# Fitting an antibody to a helix and strand of a DUF3301 protein

How can an antibody cover oily side chains while also satisfying the charges beside them? This site on a DUF3301 domain-containing protein from Xanthomonadales posed that problem, combining a helix of charged and aliphatic residues with a largely hydrophobic strand. All structures and outcomes here came from model predictions, not experiments.

Target sequence: MSSFTALFGMLLLASGVLAWQALRAMHERALVIATRSCREANLQLLDATVTLQRVRVARAEGSLGWQLDYSFDISADGQQRGQGRLRFHRGALLWIEMPRGDHSRDLWVVPSNRDD

Starting antibody Fv: VH: EVQLVESGAEVKKPGASVKVSCKASGYTSDIALMHWVRQAPGQRLEWMGWILFFDGQTKYSQKFQDRVTITRDTSASTAYMELSSLRSEDTAIYYCARSPFFVYPGENPGGSATIDYWGQGTLVTVSS VL: QSALTQPASVSGSPGQSITISCTGTSSDIGGYSYVSWFQQHPGKAPKLMLYDVSKRASGVSSRFSGSKSGNTASLTISGLQAEDEADYYCSSRLSDRTVVFGGGTKLTVL

The two are predicted to dock like this:
């Protein structure tokens, strides 16, 4: 009884550490993707704003799997802020959404009716 | 402007392999797909597969998945397509082509991954 | 992989409008708005004309327009000109992010 309880407790702790390490690794991947995409679009990434917004199980590309959504804030000329988003499905980059670099300030607002 | 430059024409014997390169220059990003599309003389375009430069993930056409391998070298901004076990019907022009991997706000999620830049094409001739 | 169905050829006179159809299934054109159109002159690589059904690529004349209804996408060229004589291909993306092309349509300007 106590040996099984201790074993299960150790397995839970190990699983938690592995999950945390996996989420940290995904955050680093999201940061790299956001940085490179902003550089490509001539936009300034605000590094501290890359955050995990959503974790869910969903179907995409004919397969069921975990989806992780990240958001990140950007600046076009140091005055206007916009928001980018990206989604992983089953650990692979599924898509990234970027504001257009030559849009007016009104075009930097993320649509509130986005299908999730 | 993005420019895609492919390696030179190749002549191969049946059963051999060919490896075509495609170097991207200009406006380049690791967050981009490189597609390979072939066209036999007088025939339609056939999509073979793509690679995402960032992480090397690939997708292959079911027709070619057993014989095609697509790779990349991010430091050289170069993608490669290797087609093995060549047959005479593999005689074709092989194009590399690029698409972006992001979407603008207000557009359908999942990105517009349309092909917007094409290489000049590489003629591969398979003859005995 | 399935091909999208296009007519083998279409012809028109200068100044006329012509339409090229591209028919797929609910798994591609019917289910998604990822239709692209490419123009290919002899001996040259294809050139993107339209993407996302109806959006024109940079530098493409407003004479080119696109639409979709059900499983069929359409490319319309108005004010037909001699330089429009070429092969035209549609393409679509499937849900697994693979790509399919149409069989191509040869446009002849008479």
């Amino acid at each position: 009884m106590s040996s099984f309880t201790a074993l299960f407790g150790m397995l839970l702790l190990a699983s938690g550490v592995l999950a945390w390490q996996a989420l940290r690794a995904m955050h680093e991947r999201a940061l790299v993707i956001a940085t490179r995409s902003c550089r490509e679009a001539n936009l300034q990434l605000l590094d501290a704003t890359v955050t995990l917004q959503r974790v869910r199980v969903a179907r995409a590309e004919g397969s069921l799997g975990w989806q992780l959504d990240y958001s990140f804030d950007i600046s076009a000329d140091g005055q206007q802020r916009g928001q980018g988003r990206l989604r992983f499905h089953r650990g692979a980059l599924l898509w990234i959404e970027m504001p257009r670099g030559d849009h007016s300030r009104d075009l930097w607002v993320v649509p509130s009716n986005r299908d999730d | 402007e993005v420019q895609l430059v492919e390696s030179g024409a190749e002549v191969k014997k049946p059963g051999a392999s060919v490896k075509v390169s495609c170097k991207a220059s200009g406006y380049t990003s690791d967050i981009a797909l490189m597609h390979w599309v072939r066209q036999a003389p007088g025939q339609r375009l056939e999509w073979m597969g793509w690679i995402l430069f960032f992480d090397g993930q690939t997708k292959y056409s079911q027709k070619f998945q057993d014989r095609v391998t697509i790779t990349r070298d991010t430091s050289a901004s170069t993608a490669y397509m290797e087609l093995s076990s060549l047959r005479s019907e593999d005689t074709a022009i092989y194009y590399c082509a690029r698409s972006p991997f992001f979407v603008y706000p207000g557009e359908n999620p999942g990105g517009s991954a349309t092909i917007d830049y094409w290489g000049q094409g590489t003629l591969v001739t398979v003859s005995s | 992989q399935s091909a999208l169905t296009q007519p083998a050829s279409v012809s028109g006179s200068p100044g006329q409008s012509i339409t090229i159809s591209c028919t797929g299934t609910s798994s591609d054109i019917g289910g998604y708005s990822y239709v692209s159109w490419f123009q290919q002159h002899p001996g040259k690589a294809p050139k993107l004309m339209l993407y996302d059904v109806s959006k024109r690529a940079s530098g493409v004349s407003s004479r080119f327009s696109g639409s979709k209804s059900g499983n069929t996408a359409s490319l319309t060229i108005s004010g037909l000109q001699a330089e429009d004589e070429a092969d035209y291909y549609c393409s679509s993306r499937l849900s697994d992010r693979t790509v399919v092309f149409g069989g191509g349509t040869k446009l002849t300007v008479l």

Numbering runs sequentially along each chain. Antibody residues are labelled heavy or light, and the incumbent means the best design so far.

## Trial 1: heavy Y27K and light R97A

Heavy Tyr27 rested against target Glu40, and light Arg97 formed a salt bridge with target Glu61. Predicted binding was far weaker with lysine and alanine in their places. The model could not place the antibody confidently. Losing either the aromatic surface or the charge pair could have been responsible.

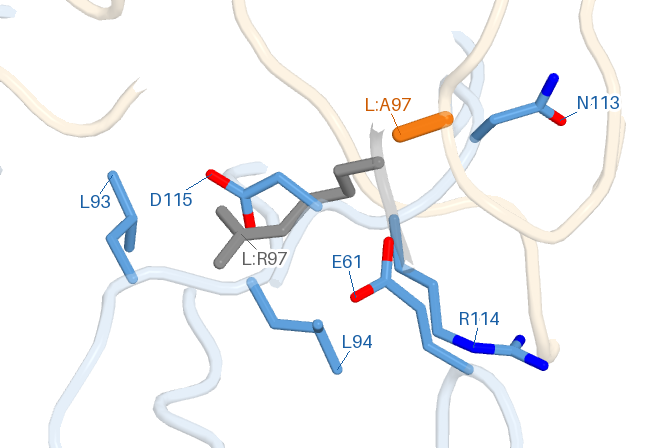
Light R97A near target Glu61, Leu93 and Leu94, with the old side chain gray, the new one orange and target residues blue. Dashes in these pictures mark polar contacts in a single prediction; a bond that most other predictions lack is treated as absent in the text.

## Trial 2: heavy F54P and F101Y

Heavy Phe54 touched target Ile33 on the helix, while heavy Phe101 lay against target Leu93, Leu94 and Trp95 on the strand. The calculation strongly disfavored the pair and gave no reliable pose. Proline removed a ring and tyrosine added a polar hydroxyl, either of which might have disturbed hydrophobic packing.

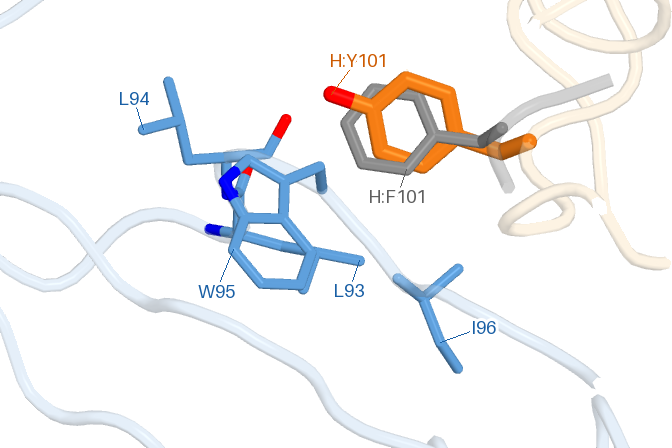
Heavy F101Y, laid onto the incumbent's pose, beside target Leu93, Leu94, Trp95 and Ile96.

## Trial 3: heavy D30Y and F101W

Heavy Asp30 made a salt bridge with target Arg36, and heavy Phe101 covered the strand. With both enlarged, the design ranked far lower, and its placement was uncertain. Tyrosine could not supply the negative charge, and tryptophan may have crowded the strand.

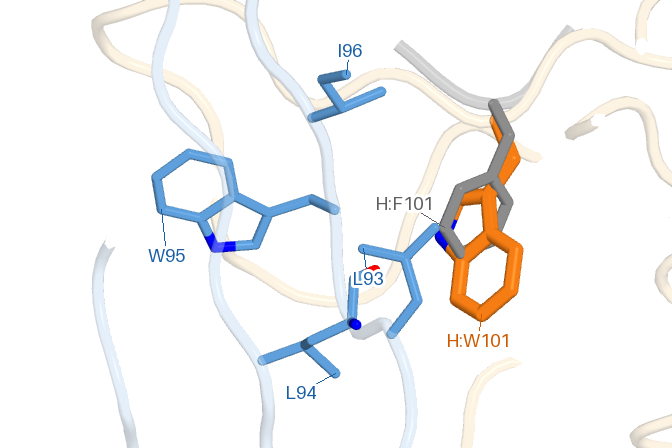
Heavy F101W, laid onto the incumbent's pose, against target Leu93 through Ile96.

## Trial 4: heavy K59F and E107I

Two charges became hydrophobic: heavy Lys59, which paired with target Glu61, and heavy Glu107, which grazed target Arg114. Predicted binding was reduced. No dependable pose emerged, but the lost lysine salt bridge was a plausible cost.

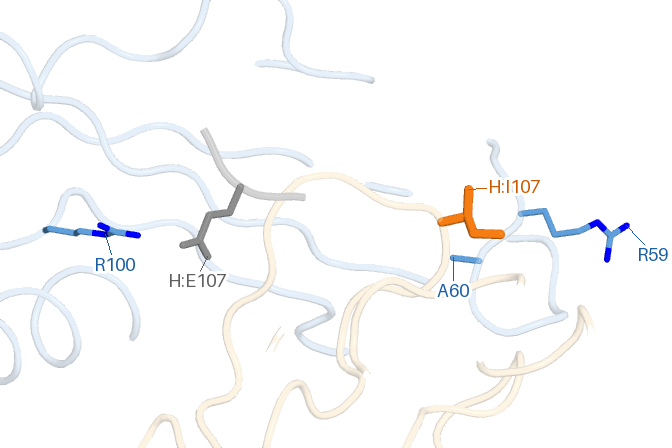
Heavy E107I, laid onto the incumbent's pose, near target Arg59, Ala60 and Arg100.

## Trial 5: heavy Y27N and T28R

Heavy Tyr27 leaned on target Glu40, which heavy Thr28 only brushed. These substitutions were predicted to destabilize the complex greatly, leaving its geometry unresolved. Offering arginine near a glutamate was evidently insufficient. Both variants lacking heavy Tyr27 had fared poorly, suggesting that its ring mattered, although neither isolated it.

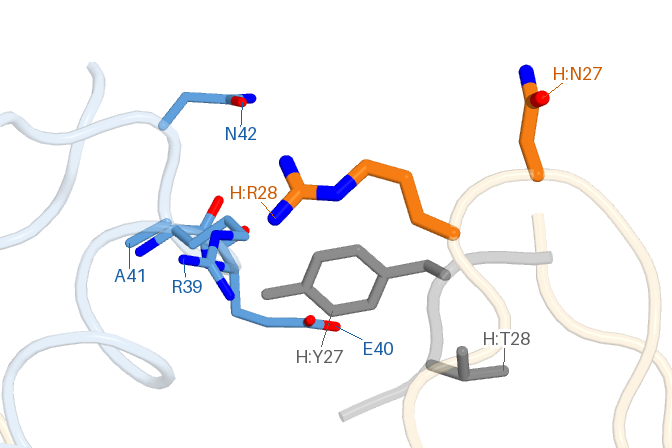
Heavy Y27N and T28R, laid onto the incumbent's pose, near target Arg39, Glu40, Ala41 and Asn42.

## Trial 6: heavy P109R and G110M

Heavy Pro109 sat against target Trp95, with heavy Gly110 just within reach of it. Predicted binding was essentially unchanged, and the incumbent stayed. In a shifted pose, heavy Arg109 kept the tryptophan contact and formed a salt bridge with target Glu97, but also approached target Arg85. Attraction and repulsion may have cancelled. Heavy Met110 found no steady partner.

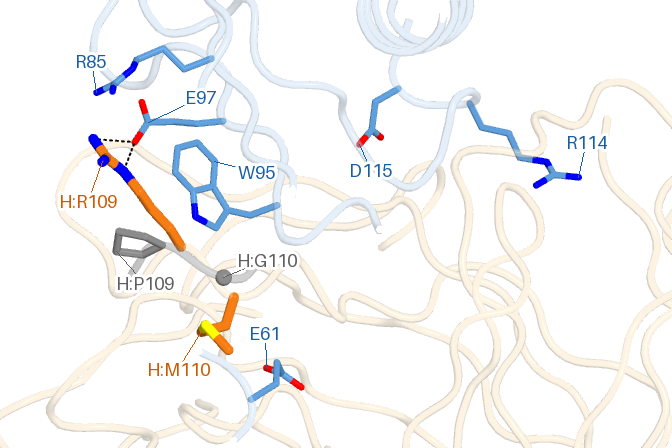
Heavy P109R and G110M with target Arg85, Trp95 and Glu97.

## Trial 7: heavy D30N and F54R

Heavy Asp30 paired with target Arg36, and heavy Phe54 contacted target Ile33. The variant carrying asparagine and arginine ranked far below the incumbent, without a trustworthy pose. Removing a negative charge while adding a positive one probably suited this arginine-bearing helix poorly.

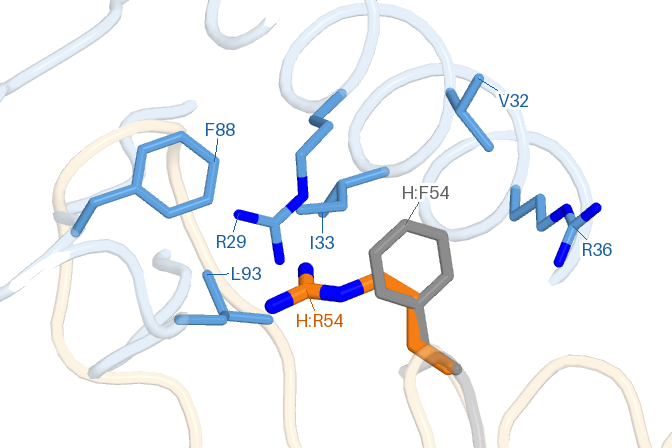
Heavy F54R, laid onto the incumbent's pose, among target Arg29, Val32, Ile33 and Arg36.

## Trial 8: heavy I31Y and R98K

Heavy Ile31 met target Ile33, while heavy Arg98 had only marginal contact with target Glu40. Predicted binding was greatly reduced, and the model settled on no clear arrangement. The lysine preserved a charge, so the bulky tyrosine against the helix seemed the likelier problem.

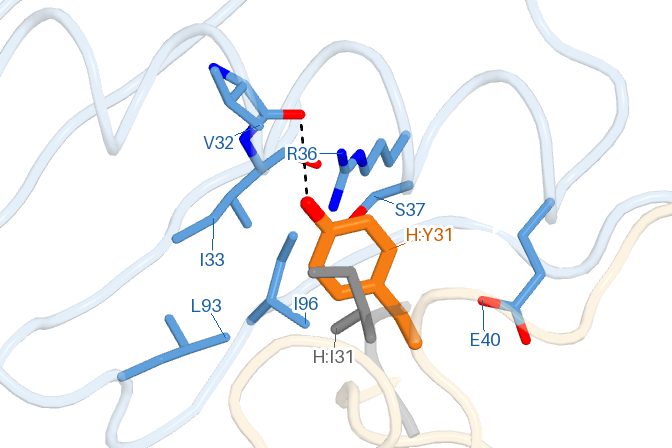
Heavy I31Y near target Ile33, Arg36, Ser37 and Glu40.

## Trial 9: heavy L52F and R98K

Heavy Leu52 lay against target Leu93, and heavy Arg98 again began at the fringe of target Glu40. Predicted binding improved, and this design became the incumbent. Heavy Phe52 kept the leucine contact, perhaps covering it more fully, while heavy Lys98 formed a salt bridge with target Glu40. Either could have helped. Lysine's presence here reinforced the suspicion that heavy I31Y had caused the previous loss.

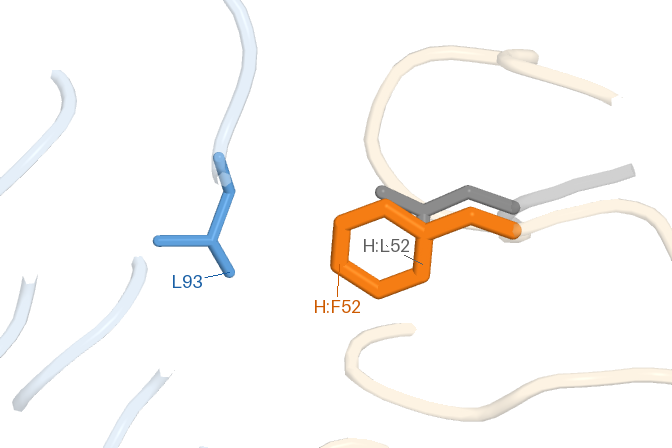
Heavy L52F beside target Leu93.

## Trial 10: heavy S29G and D30S

Heavy Ser29 touched target Glu40, next to the salt bridge between heavy Asp30 and target Arg36. Shrinking both was heavily disfavored by the calculation, and the pose became uncertain. Glycine may have loosened the loop. However, tyrosine, asparagine and serine at heavy position 30 had all accompanied large losses, pointing to the charge they all lacked.

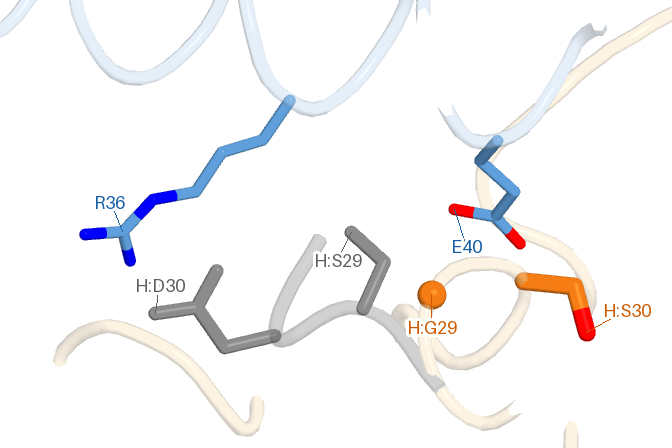
Heavy S29G and D30S, laid onto the incumbent's pose, facing target Arg36 and Glu40.

## Trial 11: heavy F53P and light D96G

Heavy Phe53 had no steady target contact, and light Asp96 skirted target Glu61. The variant ranked higher, and both substitutions were carried forward.

Heavy Pro53 still lacked a steady partner, and light Gly96 remained peripheral. Elsewhere, heavy Thr28 gained a hydrogen bond to target Glu40, while heavy Ile31 left target Ile33 and the heavy Lys98 salt bridge disappeared. Removing an acid near target Glu61 may have eased repulsion, or proline may have reshaped its loop. The contacts alone did not explain the gain.

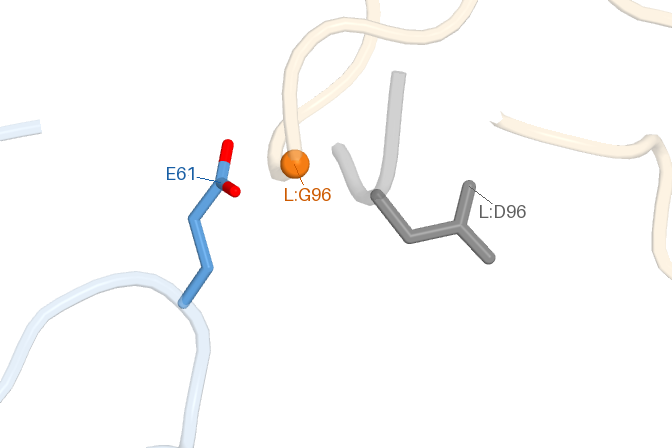
Light D96G near target Glu61.

## Trial 12: heavy F54K and G106I

Heavy Phe54 now spanned target Arg29, Val32 and Ile33, while heavy Gly106 lightly touched target Val109. Predicted binding was much weaker, with no credible pose. Isoleucine may have strained its loop, but proline, arginine and lysine at heavy position 54 had each appeared in a poorly ranked pair, suggesting that this patch preferred a nonpolar ring.

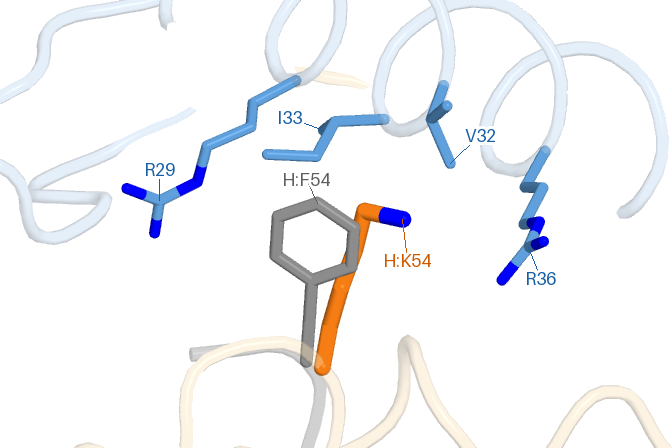
Heavy F54K, laid onto the incumbent's pose, against target Arg29, Val32, Ile33 and Arg36.

## Trial 13: heavy F101W and light G96H

Heavy Phe101 contacted target Leu93 and Leu94, and light Gly96 sat at the edge of target Glu61. The enlarged pair ranked far lower. Heavy Trp101 touched target Leu93 and Ile96 instead, while light His96 stayed peripheral. Light Arg97 lost its hydrogen bond to the target Leu93 backbone and its packing against target Leu94. Added bulk at either position may have displaced it.

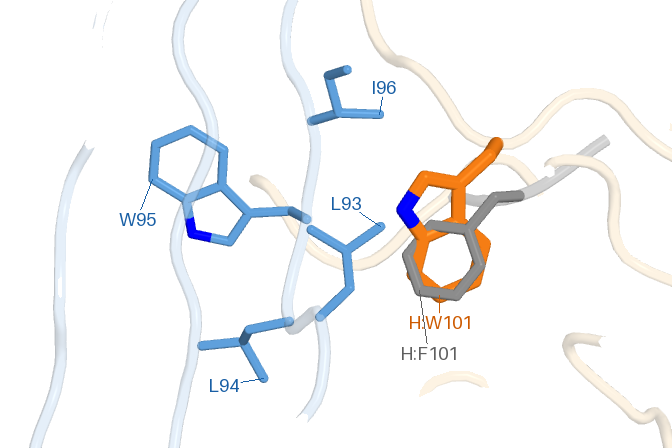
Heavy F101W alongside target Leu93, Leu94, Trp95 and Ile96.

## Trial 14: heavy G110D and light R93S

Neither heavy Gly110 nor light Arg93 touched the target consistently. Predicted binding stayed about level, so the incumbent was retained. Neither replacement found a steady partner, yet the pose shifted. Heavy Tyr104 gained contact with target Pro99, while light Arg97 lost its salt bridge to target Glu61 and its contacts with target Leu93 and Leu94. The new pose apparently compensated, so those contacts were not indispensable.

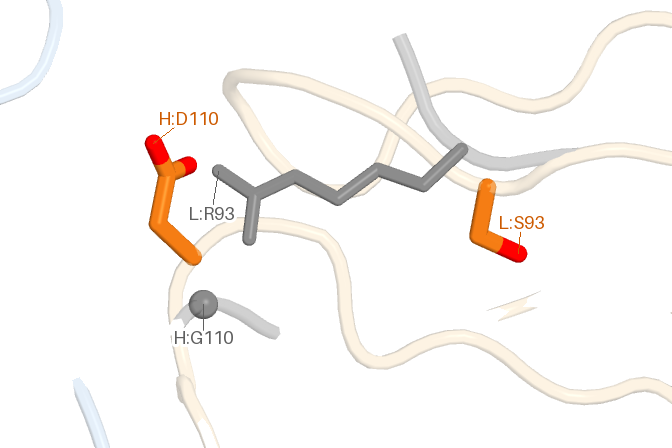
Heavy G110D and light R93S, with the old antibody laid onto the new pose and no target residue close enough to draw.

## The resulting design

The best design came from trial 11 and carried heavy L52F, F53P and R98K with light D96G. It ranked far above the start, and its predicted interface was confident.

Final sequence: VH: EVQLVESGAEVKKPGASVKVSCKASGYTSDIALMHWVRQAPGQRLEWMGWIFPFDGQTKYSQKFQDRVTITRDTSASTAYMELSSLRSEDTAIYYCAKSPFFVYPGENPGGSATIDYWGQGTLVTVSS VL: QSALTQPASVSGSPGQSITISCTGTSSDIGGYSYVSWFQQHPGKAPKLMLYDVSKRASGVSSRFSGSKSGNTASLTISGLQAEDEADYYCSSRLSGRTVVFGGGTKLTVL

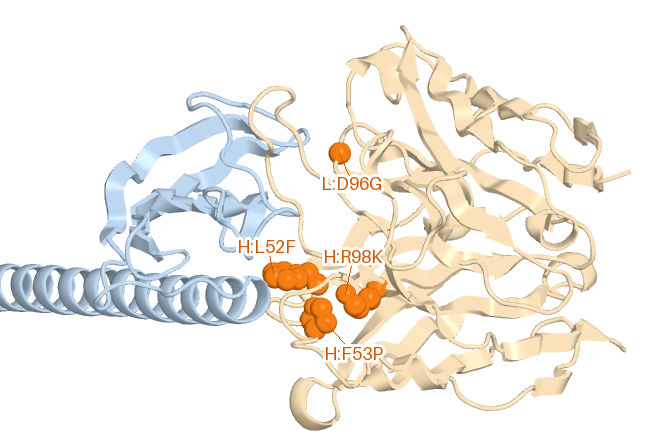
The final complex, with the target pale blue, the antibody pale orange and the side chains that differ from the start as orange spheres.

## What this target wants

Because every trial paired two substitutions, these preferences remain inferences. On the helix, the predictions favored an acid at heavy 30 for target Arg36, a compact aliphatic residue at heavy 31, and phenylalanine at heavy 54 over target Arg29, Val32 and Ile33. Heavy Thr28 supplied a hydrogen bond to target Glu40.

On the strand, they favored phenylalanines at heavy 52 and 101 around target Leu93 and Leu94, with heavy Asp55, heavy Gln57 and light Arg97 hydrogen bonding to the backbone. Target Glu61 was met by positive charges at heavy 59 and light 97, with glycine at light 96.

The predictions argued against neutralizing heavy Asp30, putting a positive charge at heavy 54, enlarging heavy Ile31 or Phe101, and removing the ring of heavy Tyr27.